The binder covers one mostly helical face of a carrier domain from Amycolatopsis pithecellobii, a surface where small polar groups, a greasy patch, acidic side chains and an exposed tryptophan lie close together. Carrier domains hold their cargo on a flexible arm attached to a conserved serine. Every structure and every change in binding described here was predicted by computation; none was measured.

The target, a carrier domain-containing protein: MVNQTKQISEADAIRSWLRQQISQHTDRSLDLLENDVPLSSYGMDSISAISLAVEIEERYGLELDTDTLWEYRTIDRLVQLLTTLTPA

The starting binder, a 93-residue minibinder: NEEDSEEEIIAILLEILKKFKSELKEELRAVKRAAEEEGLDGKERRRARREVIRSFMREHTPELDAIWDILELYYDEEEEEEERRRRRRRKNN

Predicted starting complex, target first:
Amino acid sequence: MVNQTKQISEADAIRSWLRQQISQHTDRSLDLLENDVPLSSYGMDSISAISLAVEIEERYGLELDTDTLWEYRTIDRLVQLLTTLTPA
Amino acid sequence: NEEDSEEEIIAILLEILKKFKSELKEELRAVKRAAEEEGLDGKERRRARREVIRSFMREHTPELDAIWDILELYYDEEEEEEERRRRRRRKNN
């Protein structure tokens, strides 16, 4: 592997995408999103949570349990989960 | 037992949410097929997808909000327990 774009970690790409989705769904600027703060702290409602789960599933070809966003409640935890679940 | 009943209610509510999620996924599959038949470009397909999600959520908001309020109260207890563990670790250092 000698492609310089491979230096960008998969985790960084997932984190950037998640932060964009969460920013849109919670109407919060990216600067206010902290990677280790529970998503419920940003006032995520039922519409945002279900929509986010479906978007994750479609983007990464996954099927998530319905309580995933409560179990993996921070951006860091979601990135760790998705990195584990997605093939390189 | 009230604890057993609470867990049964939570499991039922999670199953209902799973059914809503599955129904939304079916509608998204249908709109993707329709967009392909119409030859829509990528921007048009993303717009059609967003409208399906918005319409689905608008249709089911009363049920989803009621379920969400119950589940949020349940999982708030788990969040508080995790925070108490975090404080205990700091004290033990």

On the target, Ser46, Ile47, Ala49, Ile50 and Val54 lined the helical part of the site, with Asp45 just before them. Glu55, Glu57 and Glu58 supplied negative charge, and Thr66, Asp67, Trp70 and Arg73 formed the far side. The binder met this face with two helices. From its first helix, Leu17 packed against target Thr66 and Trp70, Leu24 against Val54, and Lys21 and Lys25 formed salt bridges with Glu57. From its second, Met57 and Leu64 reached Ile50, Trp68 covered Ser46, Ala49 and Trp70, and Tyr75 hydrogen-bonded to Asp67. This design was the first template.

The first round tried the replacement Met57 to Arg, in the middle of the binder's second helix. On the matter of Met57 to Arg, binding was predicted to improve, and the new form became the template. Met57 had packed on target Ile47 and Ile50. Arg57 kept the Ile47 contact, gave up Ile50 and formed a salt bridge with Asp45. The likely reason is charge: arginine could answer an acidic residue that methionine could not.

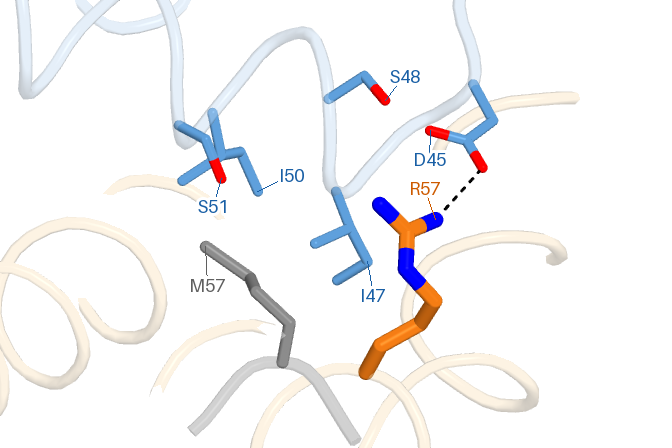
Met57 to Arg in close-up, old side chain gray, new one orange, and target residues Asp45, Ile47, Ser48, Ile50 and Ser51 blue. These views use one predicted model apiece and draw its polar contacts as dashes; some don't hold up in repeat predictions, and the text doesn't count them.

The next round moved to the arginine-rich tail, with Arg86 to Leu. For binding to the target, Arg86 to Leu was predicted to be largely inconsequential, so the template stayed as it was. Neither side chain had a steady contact with the target, which probably explains why even a change from charged to greasy left the prediction about level.

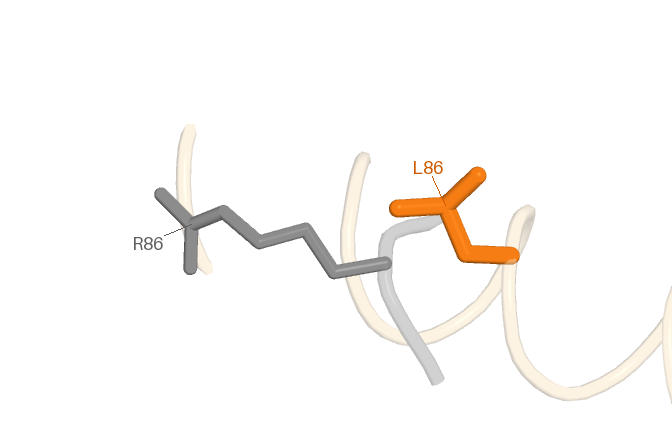
Arg86 to Leu, with the old binder laid onto the new pose; no target residue is close enough to be drawn.

Two replacements in the second helix came together: Thr61 to Gly and Trp68 to Phe. The Gly61, Phe68 form of the binder was predicted to grip the target more tightly, and it became the template. Thr61 had only brushed target Ile47, and Gly61 did little more, grazing Ser46 as well. Trp68 had packed on Ser46, Ala49 and Trp70; Phe68 kept all three and added Ile50. A smaller aromatic ring may have suited the patch better, but the round does not separate the two replacements.

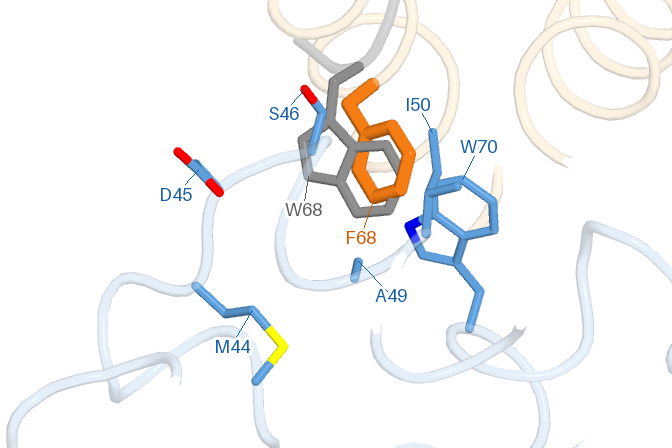
Trp68 to Phe, shown with target residues Met44, Asp45, Ser46, Ala49, Ile50 and Trp70.

Near the start of the second helix, Arg49 to Lys was tried. On the matter of Arg49 to Lys, binding was predicted to be about unaffected, and the template was kept. Arg49 had a salt bridge with target Glu55, and Lys49 made the same one. Like charge replacing like charge is the simplest reading of the result.

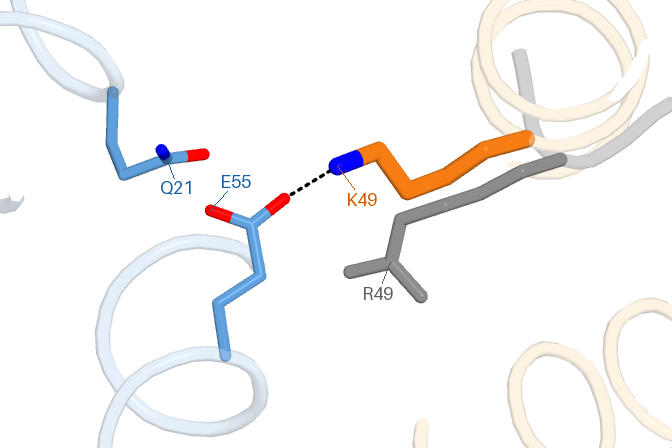
Arg49 to Lys, shown with target residues Gln21 and Glu55.

Toward the other end of that helix, the replacement was Glu79 to Val. For binding to the target, Glu79 to Val was predicted to be roughly inconsequential, so the template did not change. Glu79 had formed a salt bridge with target Arg73, whereas Val79 only grazed that residue. The lost charge pair apparently contributed little, perhaps because it sat at the edge of the interface.

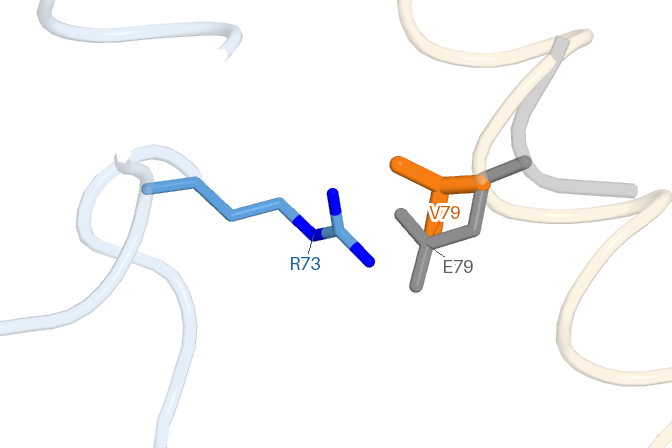
Glu79 to Val, with the old binder laid onto the new pose and target residue Arg73 drawn.

The following round went to the binder's first residues, with Glu2 to Pro. The Pro2 form of the binder was predicted to grip the target about as tightly as before, and the template stood. Residue 2 had no steady target contact with either side chain, so there was little at the interface for the replacement to disturb.

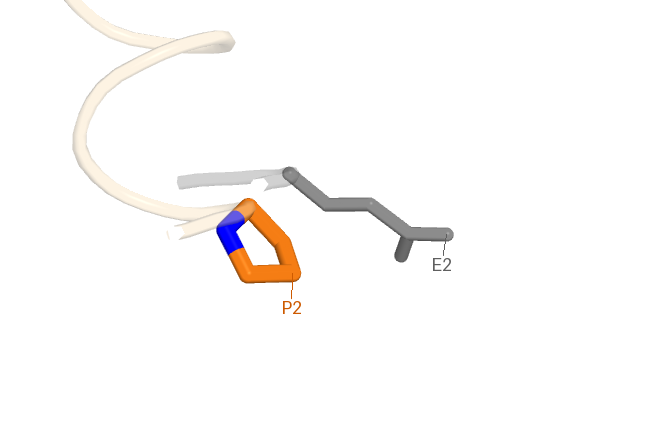
Glu2 to Pro in close-up; no target residue is close enough to be drawn.

Asp76 to Ile came next, again on the side of the second helix facing target Arg73. On the matter of Asp76 to Ile, binding was predicted to be about unaffected, and the template was retained. Asp76 had held a salt bridge with Arg73; Ile76 had no steady contact at all. As with Glu79, losing one acidic partner for this arginine carried little predicted cost.

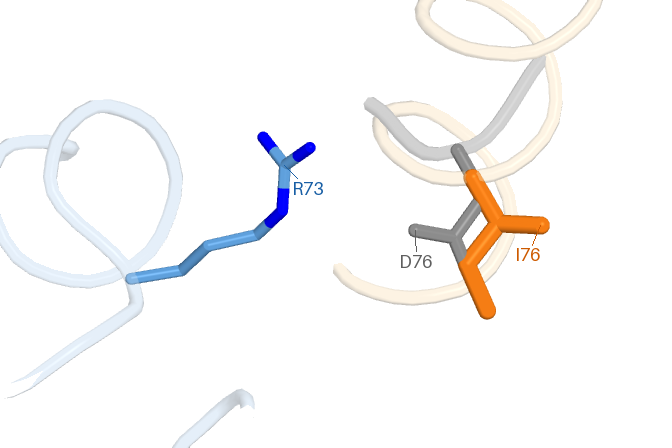
Asp76 to Ile, shown with target residue Arg73.

Another pair followed: Arg49 to Phe and Phe68 to Asp. For binding to the target, the pair was predicted to be roughly inconsequential, and the template was unchanged. Phe49 lost the salt bridge with target Glu55 but packed on the same residue. Asp68 gave up Ala49 and Ile50, kept Ser46 and Trp70, and hydrogen-bonded to Trp70. Elsewhere, binder Asp65 lost its hydrogen bonds to Ser46, while Leu24 gained Ile50. The contacts do not clearly explain why so much rearrangement came out level; gains and losses may have offset one another.

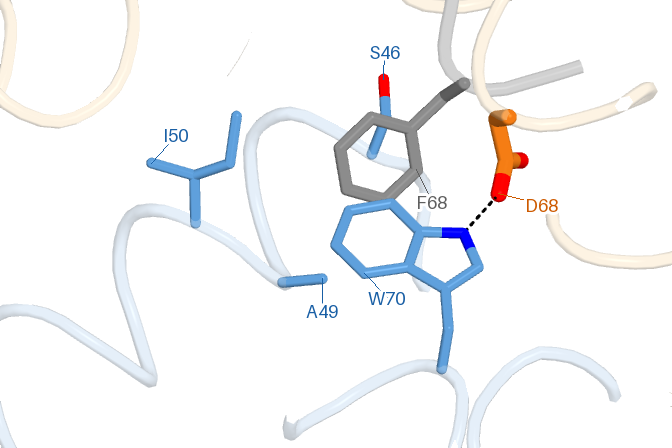
Phe68 to Asp, shown with target residues Ser46, Ala49, Ile50 and Trp70.

Three replacements were then made at once: Leu28 to Ala, Arg49 to Gln and Arg57 to Phe. The Ala28, Gln49, Phe57 form of the binder was predicted to grip the target far less tightly, so the template remained in place. Arg57 had a salt bridge with target Asp45, a hydrogen bond to Ser48 and packing on Ile47; Phe57 kept only the packing and added Ile50. Gln49 lost the salt bridge with Glu55, and Ala28 lost a light touch on Val54. Lost polar and charged contacts plausibly contributed, but the round cannot assign the damage to one position.

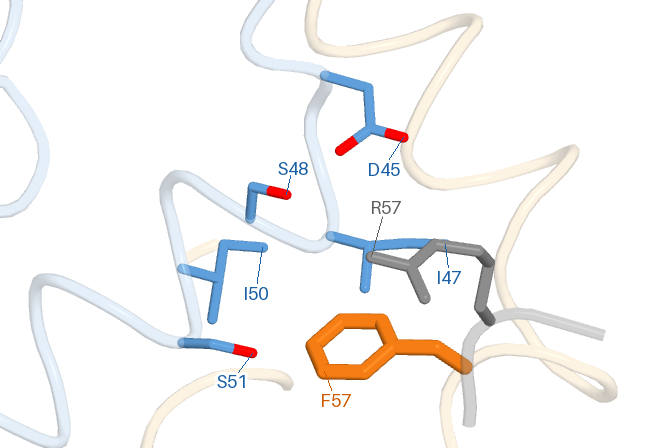
Arg57 to Phe, shown with target residues Asp45, Ile47, Ser48, Ile50 and Ser51.

The next three replacements were Leu17 to Val and Leu28 to Phe in the first helix, with Glu79 to Tyr in the second. On the matter of these three together, binding was predicted to improve, and this form became the template. Leu17 had packed on target Trp70; Val17 packed on Ile50 and Thr66 instead. Leu28 had only grazed Val54, while the larger Phe28 packed on it. Tyr79 lost the salt bridge with Arg73 and merely brushed it. The added greasy contact from Phe28 is a reasonable part of the explanation, though no single replacement was isolated.

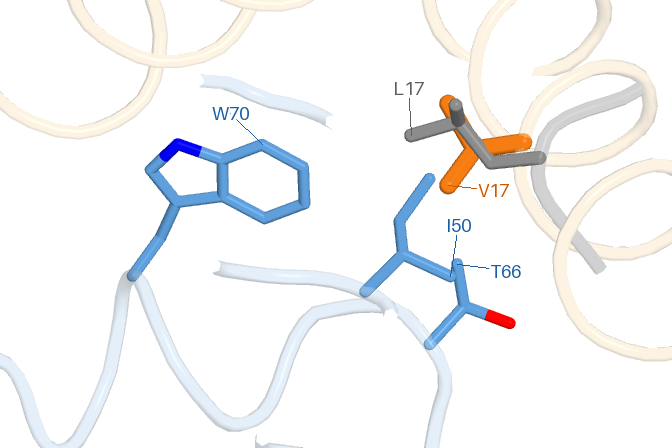
Leu17 to Val, shown with target residues Ile50, Thr66 and Trp70.

Glu38 to Leu was tested near the end of the first helix. For binding to the target, Glu38 to Leu was predicted to be largely inconsequential, and the template was carried on unchanged. Neither residue had a steady target contact, which fits a prediction that hardly moved.

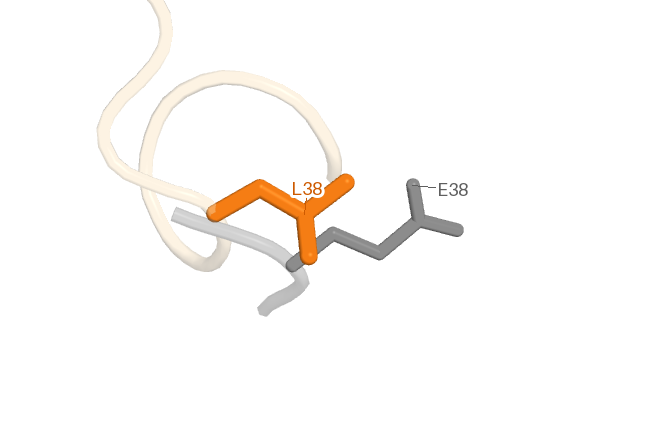
Glu38 to Leu in close-up; no target residue is close enough to be drawn.

Further back in the first helix, Lys18 to Thr was tried. The Thr18 form of the binder was predicted to grip the target about as tightly, leaving the template in place. Lys18 had only skimmed target Thr66, whereas Thr18 hydrogen-bonded to it. One hydrogen bond between small polar side chains was perhaps too modest a gain to register.

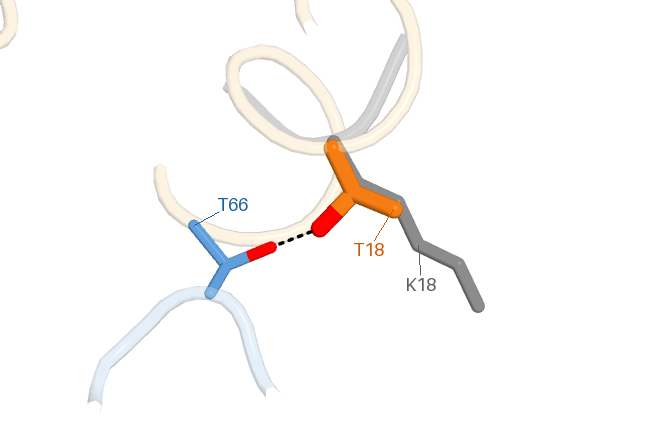
Lys18 to Thr, shown with target residue Thr66.

Three replacements then fell along the second helix: Leu64 to Ala, Leu71 to Ile and Tyr75 to Arg. On the matter of this trio, binding was predicted to suffer badly, and the template was kept. Leu64 had packed on target Ile47 and Ile50, but Ala64 had no steady contact. Ile71 lost Leu71's packing on Trp70. Arg75 exchanged Tyr75's hydrogen bond to Asp67 for a salt bridge and still packed on Trp70. The whole binder also shifted on the target. Lost greasy bulk is a likely contributor, but the three effects remain entangled.

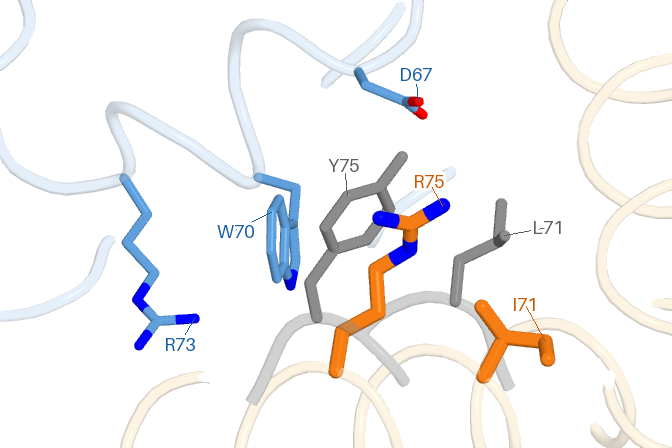
Tyr75 to Arg and Leu71 to Ile, shown with target residues Asp67, Trp70 and Arg73.

A related pair came next, Leu64 to Gly and Leu71 to Val. For binding to the target, the pair was predicted to be very harmful, so the template again stood. Gly64 lost the packing on target Ile47 and Ile50, while Val71 still packed on Trp70. The pose shifted here too, and Arg57 lost its packing on Ile47. Since residue 71 kept its partner, suspicion leans toward the missing side chain at 64, without proving it.

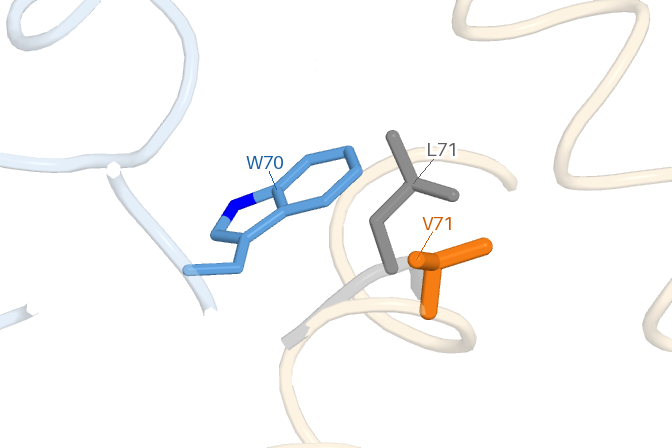
Leu71 to Val, shown with target residue Trp70.

In the first helix, Lys25 to His was examined. The His25 form of the binder was predicted to grip the target about as tightly, and the template was not replaced. Lys25 had packed on target Val54 and paired with Glu57; His25 kept Val54, lost the salt bridge and packed on Glu58. Lys21 still offered positive charge nearby, which may have softened the loss.

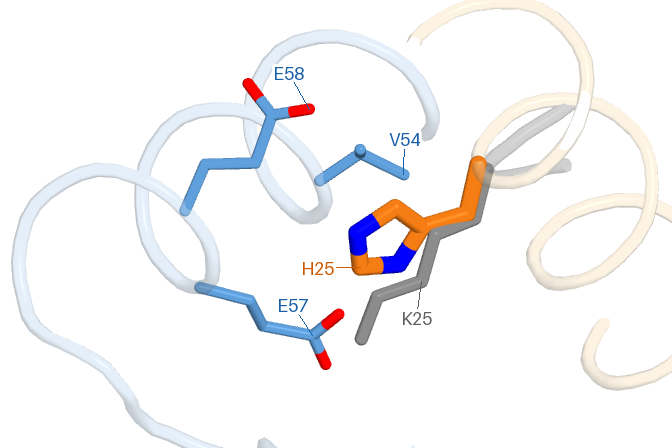
Lys25 to His, shown with target residues Val54, Glu57 and Glu58.

The next trio was Lys25 to Ser, Leu71 to Ile and Tyr75 to Met. On the matter of these three, binding was predicted to be about unaffected, and the template held. Ser25 lost the salt bridge with target Glu57 but still packed on Val54. Ile71 kept its packing on Trp70, as did Met75, which lost the hydrogen bond to Asp67. Binder Leu14 gained contacts with Asp67 and Trp70. Preserved greasy packing around Trp70 may have compensated for the lost polar contacts.

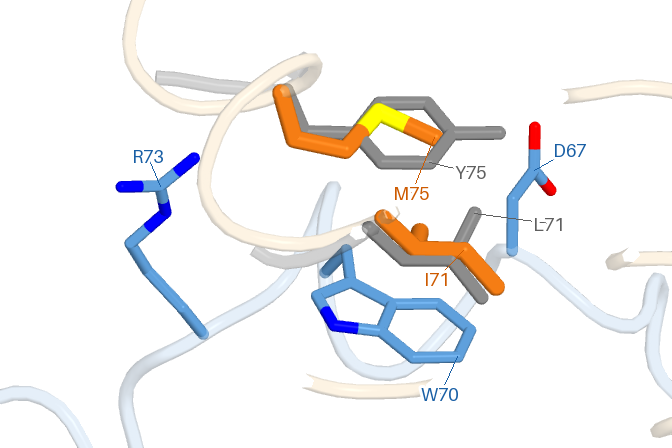
Tyr75 to Met and Leu71 to Ile, shown with target residues Asp67, Trp70 and Arg73.

Asp76 was then revisited with Asp76 to His. For binding to the target, Asp76 to His was predicted to be roughly inconsequential, and the template was unchanged. The salt bridge with target Arg73 disappeared and His76 made no steady contact. That agreed with the earlier isoleucine result: this charge pair seemed dispensable in the model.

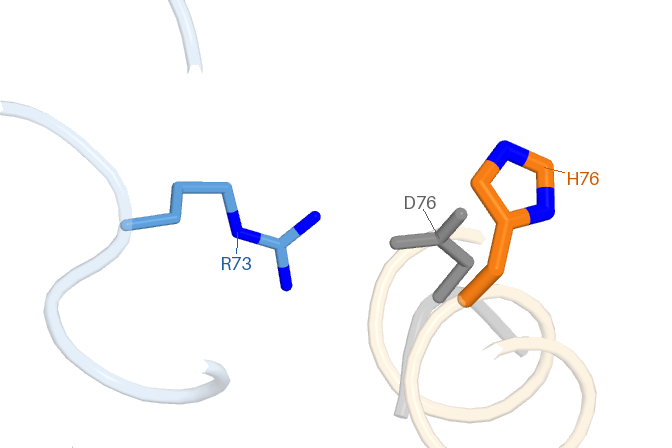
Asp76 to His, shown with target residue Arg73.

The overall best was the template set by the round that introduced Val17, Phe28 and Tyr79, which also carried Arg57, Gly61 and Phe68. It was predicted to bind far better than the starting design, with a confidently modelled interface.

The final binder: NEEDSEEEIIAILLEIVKKFKSELKEEFRAVKRAAEEEGLDGKERRRARREVIRSFRREHGPELDAIFDILELYYDEEYEEEERRRRRRRKNN

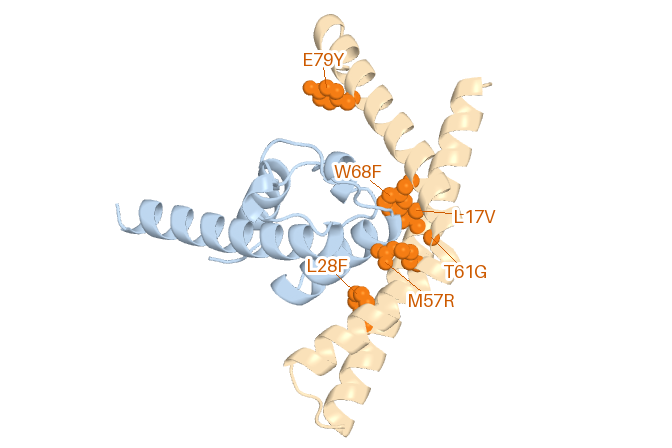
The whole final complex, target pale blue and binder pale orange, with side chains that differ from the start as orange spheres.

The predictions favored a binder that filled the greasy patch and answered the acidic residues around it. Leu64 was best left as a large greasy side chain against target Ile47 and Ile50: both forms that cut it to alanine or glycine were predicted to be far worse, though each carried other replacements. At position 57, arginine was favored over methionine, with Asp45 as its charged partner; phenylalanine appeared only in a failing trio.

An aromatic residue at 68 suited Ser46, Ala49, Ile50 and Trp70, and phenylalanine arrived with a predicted gain, shared with Gly61. It was not strictly required, since aspartate came out level alongside Phe49. Phe28 against Val54 and Val17 against Ile50 and Thr66 also belonged to a favored combination, without separate proof for either. Near Trp70, greasy contact at 71 and 75 looked useful, but the exact side chain was flexible: isoleucine and methionine were tolerated together.

Charge mattered unevenly. Lys25 could be exchanged, and Arg49 tolerated lysine, or phenylalanine in a pair. The acidic partners of Arg73, at 76 and 79, could be lost at little predicted cost. What the predictions advised against was hollowing out position 64, or giving up Arg57's polar contacts while also trimming 28 and 49. Replacements at 2, 38 and 86, away from the target, offered no predicted gain.